# Side-chain variation at the interface of a nanobody and an ArnR1-like protein

The target was an ArnR1-like winged helix-turn-helix domain-containing protein from Sulfuracidifex.

Target sequence: MNRCRHDIVMDILISIKNGRRKITEICTSSNLPVDRGKKILDEMCRQGLVLNVNGEFRLSSKGYSWLEIYNMVEQYLTGGDEV

Starting nanobody, numbered sequentially along the chain: QVQLVESGGGLVQPGGSLRLSCAASGFILGIIEYGWYRQAPGKQRELVARFPVYGNTTYADSVKGRFTISGDNAKNTVYLQMNSLKPEDTAVYYCNALRELSPGSGRVEQYWGQGTQVTVSS

A model of the two together, with the target as the first chain:
Amino acid sequence: MNRCRHDIVMDILISIKNGRRKITEICTSSNLPVDRGKKILDEMCRQGLVLNVNGEFRLSSKGYSWLEIYNMVEQYLTGGDEV
Amino acid sequence: QVQLVESGGGLVQPGGSLRLSCAASGFILGIIEYGWYRQAPGKQRELVARFPVYGNTTYADSVKGRFTISGDNAKNTVYLQMNSLKPEDTAVYYCNALRELSPGSGRVEQYWGQGTQVTVSS
């Protein structure tokens, strides 16, 4: 089943949060062809969501905030008691 | 602008333990990750452990189950507890920090300590 772009971006952020650093590791864990994953990662770096440190990717403070917002929205939409 | 000072190295017998410390000072706001690296004579510097602010700790396969990285925010200090030490762990151990220049900038600076020697021999 095809993912929307936001779901793909989220999968990449989760992959990096979990410790994947190299583009091949990130693409494998995000179920992406390397060529497509590279383009998405480059855009995410330009947006400041991830950081490229000598070919190894890290989660930025902005990328982490995006994950937190996404998780809060998901919790809210599933009828959780907390806001 | 950030200074990192390692301590706790020394000589230890195989099977022994050491606890390394890395004290951070200076402009430490914006640090997103601490790490421990090591370099044995004639070898390239290699990752030992990462301690990110945003994400999970990770370890090199060669040290998993034996080494533990942790932090003390009150002292701006990161530790590496090294158990079950082997002669292969002999190296200079370096503390590393990554600092994000500003949120969302996409820019990061790297800082290194001067290193502390760990020697494992009988």

All structures and binding effects described here were predicted by computation rather than measured.

## CDR2 and CDR3 against the target helices

Following N56A in CDR2 and L98V and P103V in CDR3, the binder was predicted to bind about as strongly as before. A56 kept the backbone hydrogen bond to target K17 but lost the hydrogen bond to N18, and the shorter V98 only grazed target V53 and R58. New packing between binder V108 and target L51 may have compensated. The starting design remained the template, the best design so far.

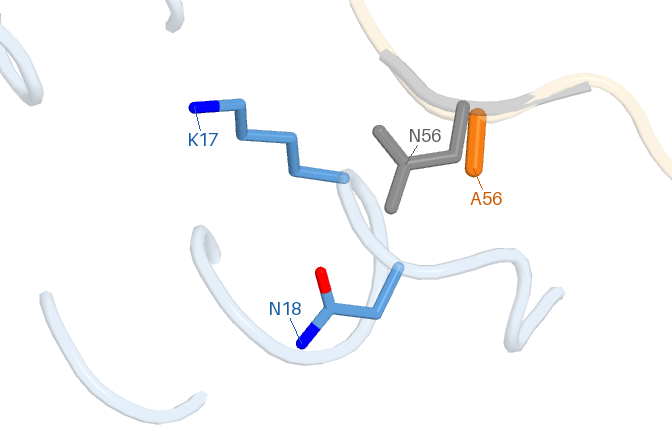
N56A beside target K17 and N18, with the old side chain in gray, the new one in orange and target residues in blue. In every panel, a dashed line is a polar contact in that particular model; some don't hold up in repeat predictions, and the text doesn't count them.

In simulations of the complex, the variant with G55Y in CDR2 and E100H and P103L in CDR3 was predicted to bind far less favorably than the template. It could not be docked reliably, so its contacts were unknown. E100 had formed hydrogen bonds with target S61, and their loss was a plausible cause, although either other mutation could have contributed.

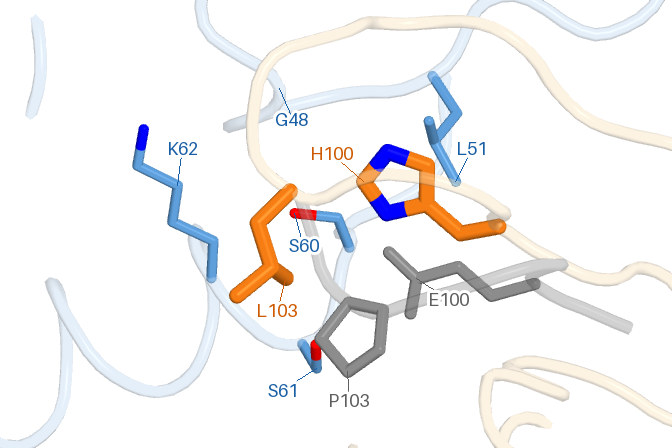
E100H and P103L with target G48, L51, S60, S61 and K62.

Y54W in CDR2, with P103Y and Q110M in CDR3, was predicted to tighten binding. W54 presented a larger ring to the surface that tyrosine had covered, target L59, S60, S61 and Y64. Y103 lay against target S61 and K62, where proline had only brushed S61, while M110 remained marginal at target V53. Greater aromatic burial probably helped, though no mutation was isolated. This variant became the template.

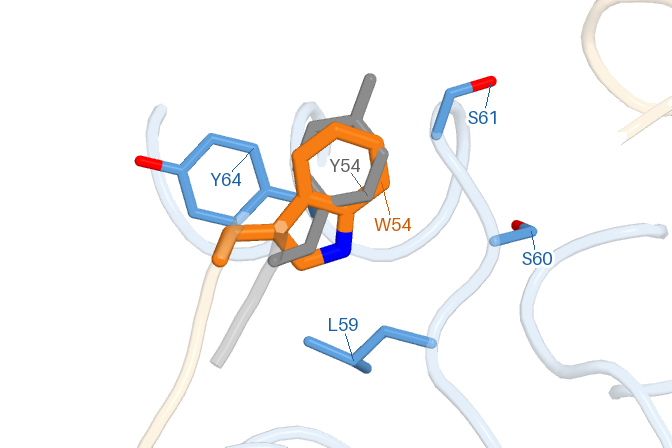
Y54W with target L59, S60, S61 and Y64.

## CDR3 and the target strands

After L98I alone, predicted binding was essentially unchanged. Leucine had rested against target V53 and R58, whereas the β-branched isoleucine retained only R58, and binder E33 also lost its packing against that arginine. The site appeared to tolerate either isomer, and the template was kept.

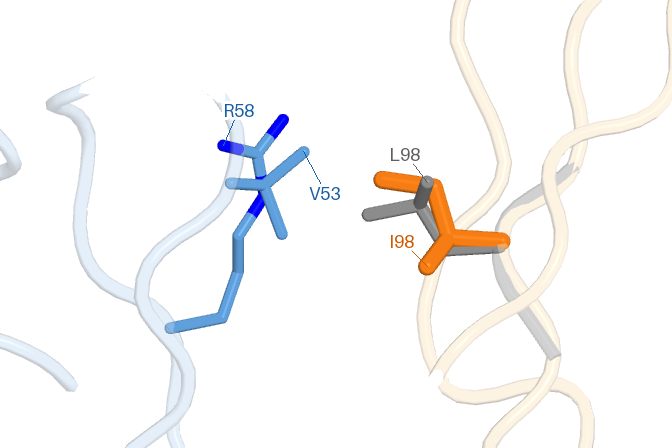
L98I with target V53 and R58.

The CDR3 variant V108A was computed to bind about as favorably as the template. Alanine still met the strand residue L51 of the target, suggesting that a methyl group sufficed for this nonpolar contact. The template was unchanged.

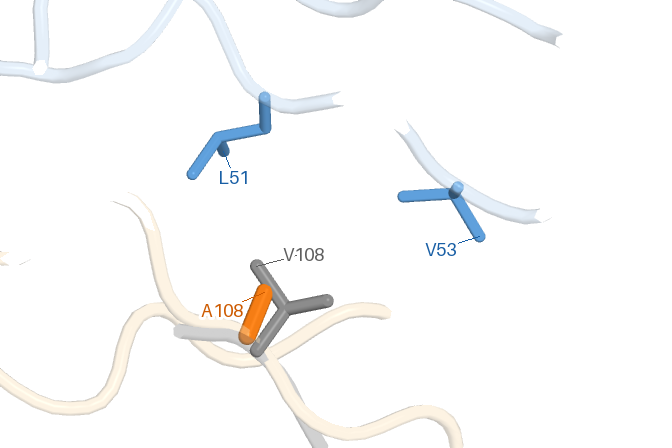
V108A with target L51 and V53.

G106P, also in CDR3, left the computed affinity about the same. Glycine had skimmed target L51, and proline added only a slight contact with C45, while binder E100 no longer packed against target S60. The loop apparently accommodated the more rigid residue without benefit, and it was not adopted.

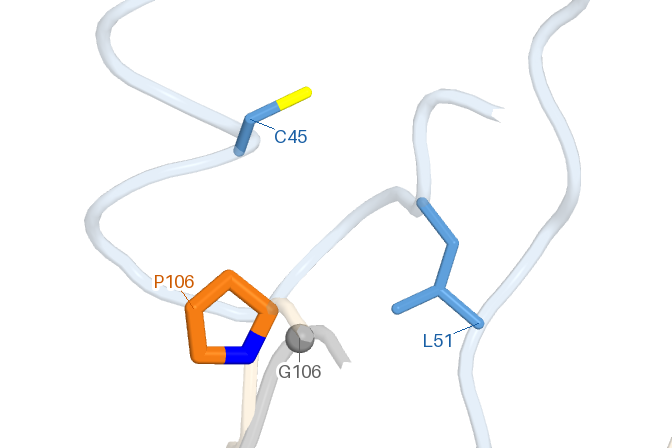
G106P with target C45 and L51.

Following E100S, the binder was predicted to bind far more weakly. No reliable binding geometry emerged. The glutamate had lain against target S60 and formed hydrogen bonds with S61, including its backbone. A carboxylate is well suited to accepting such bonds near the start of a helix, and serine presumably lacked both the reach and the charge. This single mutation identified E100 as a likely anchor, and the glutamate was retained.

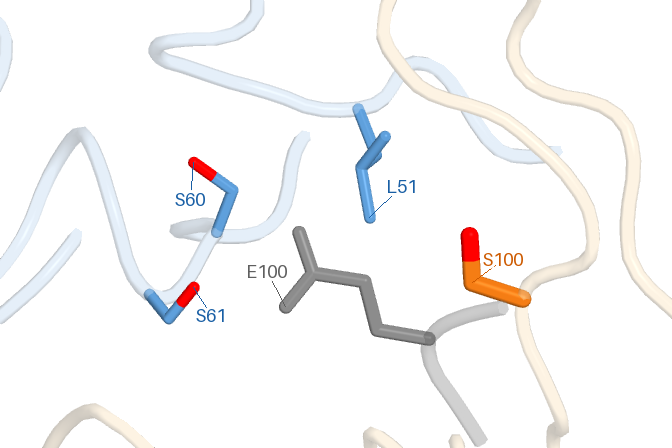
E100S with target L51, S60 and S61.

In simulations, the variant combining N56K, L98I and V108A was predicted to bind more favorably than the template. All three positions kept their partners, with K56 still bonded to the target K17 backbone and resting against N18. Elsewhere, binder I32 gained packing with target R58, and binder E100 with target L51. Because L98I and V108A had each been neutral, the gain may have come from the lysine or from a joint adjustment of the loops. This variant became the template.

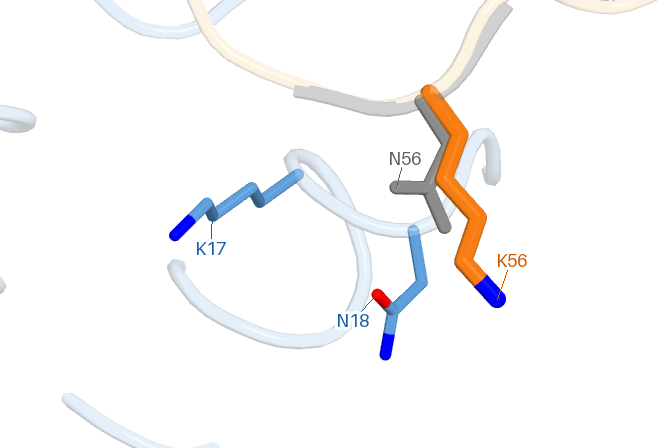
N56K with target K17 and N18.

## The target arginines and the surface around S61

E33D in CDR1, with Y103M and G106L in CDR3, was predicted to loosen binding. E33 had formed salt bridges with target R21 and R58, but the shorter aspartate reached only R58. M103 lost target K62, and L106 exchanged several faint contacts for packing against target R46. The salt bridge between binder R50 and target E56 also disappeared. These losses probably outweighed the new contact, and the template stood.

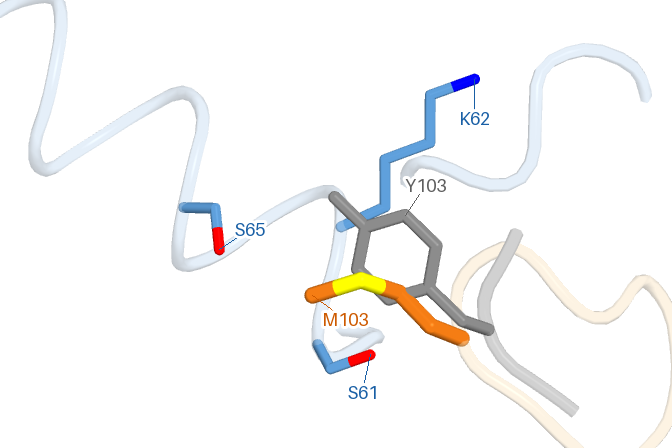
Y103M with target S61, K62 and S65.

With P52E and W54F in CDR2 and Y103P in CDR3, predicted binding was weaker. E52 gained a salt bridge to target R21, and F54 kept the partners of tryptophan, but P103 retained only a slight contact with target S61. Binder K56 lost its backbone bond to target K17, and binder I98 its packing with target R58. The added charge pair was evidently insufficient, and none of the mutations was kept.

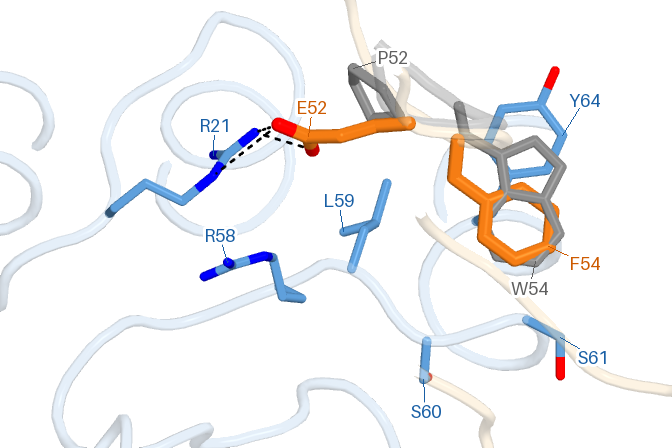
W54F and P52E with target R21, R58, L59, S60, S61 and Y64.

The variant carrying P52L, Y103N and G104R was expected to bind far less favorably. L52 remained peripheral to target R21, N103 kept target K62 but lost S61, and the backbone bond from binder K56 to target K17 was absent. R104 placed a positive charge near target R46, which may have been unfavorable. These modest changes did not fully explain the size of the decline, and the variant was set aside.

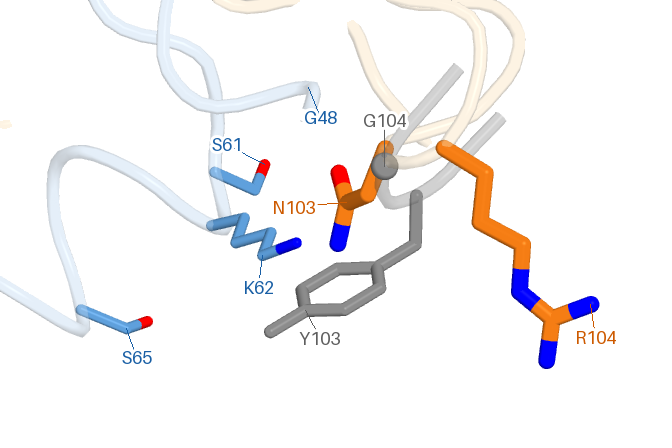
Y103N and G104R with target G48, S61, K62 and S65.

The CDR3 mutations I98T, G104E and G106P together lowered the computed affinity. The smaller, polar T98 lost target V53 and scarcely reached R58, while E104 found no stable partner. P106 settled against target G48, L51 and S60, but this apparently did not offset the other changes. The template was retained.

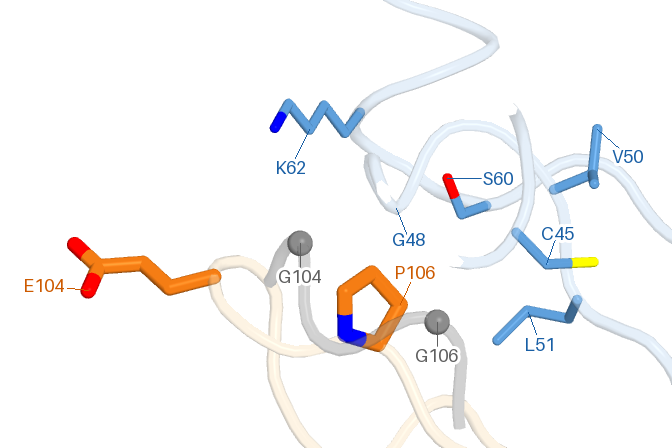
G106P and G104E with target C45, G48, V50, L51, S60 and K62.

Following W54Y, K56D and Y103I, the binder was predicted to bind more weakly. Y54 met the same target residues as tryptophan, D56 preserved the backbone bond to target K17 but withdrew from N18, and I103 only grazed target S61. Reduced packing in both CDR2 and CDR3 was a reasonable explanation, and the template did not change.

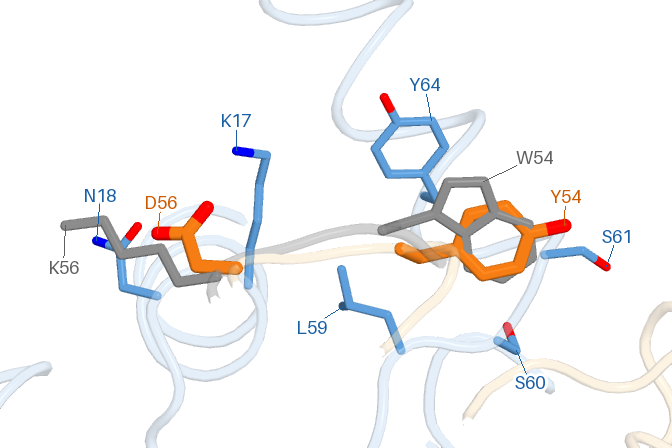
W54Y and K56D with target K17, N18, L59, S60, S61 and Y64.

## Contacts across the three loops

In simulations, the variant with E33Y in CDR1, G55Q in CDR2 and R107F in CDR3 was predicted to bind far less favorably and was discarded. Its position on the target could not be established. Tyrosine could not supply the charge that paired E33 with target R21 and R58. Glycine may also have been needed at binder position 55, beside target K17, since the G55Y variant had fared similarly, but neither replacement was tested alone.

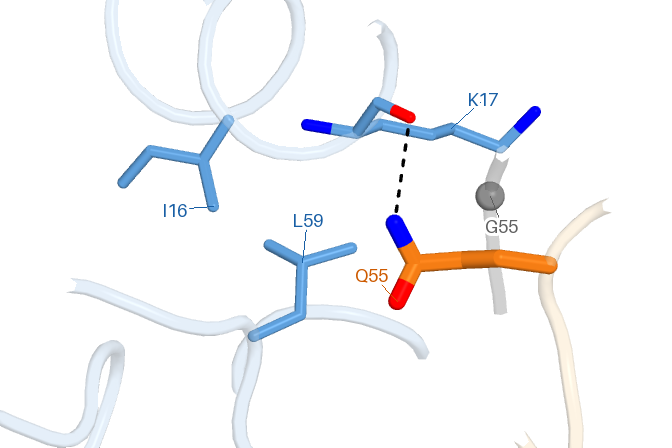
G55Q with target I16, K17 and L59.

W54Y, I98L and Y103P, which restored three starting residues, were predicted to weaken binding. Y54 and L98 kept the same target partners, whereas P103 lost target K62 and most of its contact with S61. Packing of binder I32 with target R58, and of binder E100 with target L51, also disappeared. The result again suggested a benefit from the larger aromatic residues, and the template was kept.

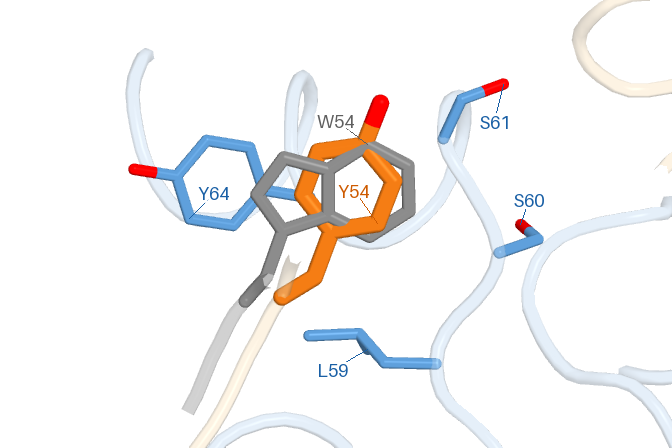
W54Y with target L59, S60, S61 and Y64.

After P52Q and T58S in CDR2 and A108L in CDR3, predicted binding was far weaker. Q52 shifted from target R21 to faint contacts with I16, K17 and G19, and S58 stayed marginal at target G19. L108 extended beyond target L51 to V53, while binder I98 lost V53 and binder R50 lost its salt bridge to target E56. Leucine may have crowded its neighbor, or the loss of proline may have reshaped CDR2. The variant was not adopted.

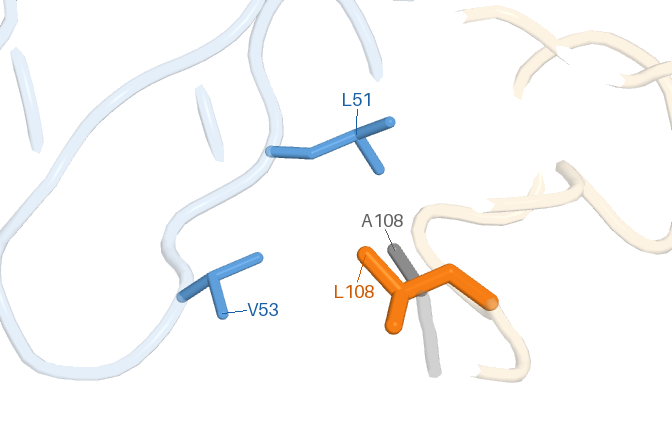
A108L with target L51 and V53.

The CDR1 variant I32V was predicted to bind more favorably than the template. Isoleucine had leaned against target R58, whereas valine lay against target L51. The leucine plausibly offered a better nonpolar partner for the smaller side chain. The gain could be assigned to this single mutation, which was carried forward.

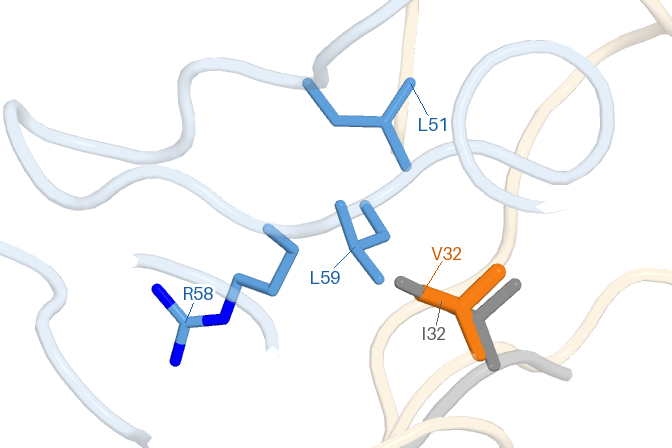
I32V with target L51, R58 and L59.

## Requirements of the interface

The best design overall carried I32V, Y54W, N56K, L98I, P103Y, V108A and Q110M. It was predicted to bind far better than the starting nanobody, although its modelled interface was only moderately certain.

Final sequence: QVQLVESGGGLVQPGGSLRLSCAASGFILGIVEYGWYRQAPGKQRELVARFPVWGKTTYADSVKGRFTISGDNAKNTVYLQMNSLKPEDTAVYYCNAIRELSYGSGRAEMYWGQGTQVTVSS

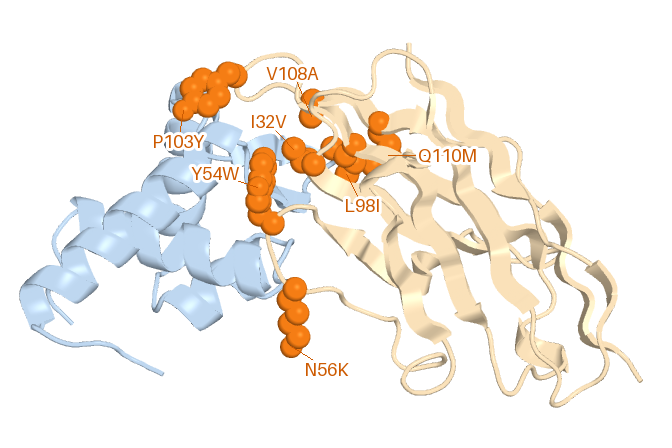
The final complex, with the target in pale blue, the binder in pale orange and side chains that differ from the start as orange spheres.

The predictions favored glutamate at two binder positions: E100, hydrogen-bonded to target S61, and, on less direct evidence, E33, bridging target R21 and R58. They also favored large aromatic residues, with W54 over target L59, S60, S61 and Y64, and Y103 against target S61 and K62. The strand surface of target L51, V53 and R58 suited nonpolar binder side chains, namely valine at 32, isoleucine or leucine at 98, and alanine or valine at 108. Binder K56 met target N18 while preserving the backbone bond to K17.

The clearest change to avoid was loss of the carboxylate at binder position 100. Replacing binder E33, P52, G55 or G104, or placing leucine at 108, also accompanied weaker predicted binding, but always in combination with other mutations, so their individual costs remained uncertain.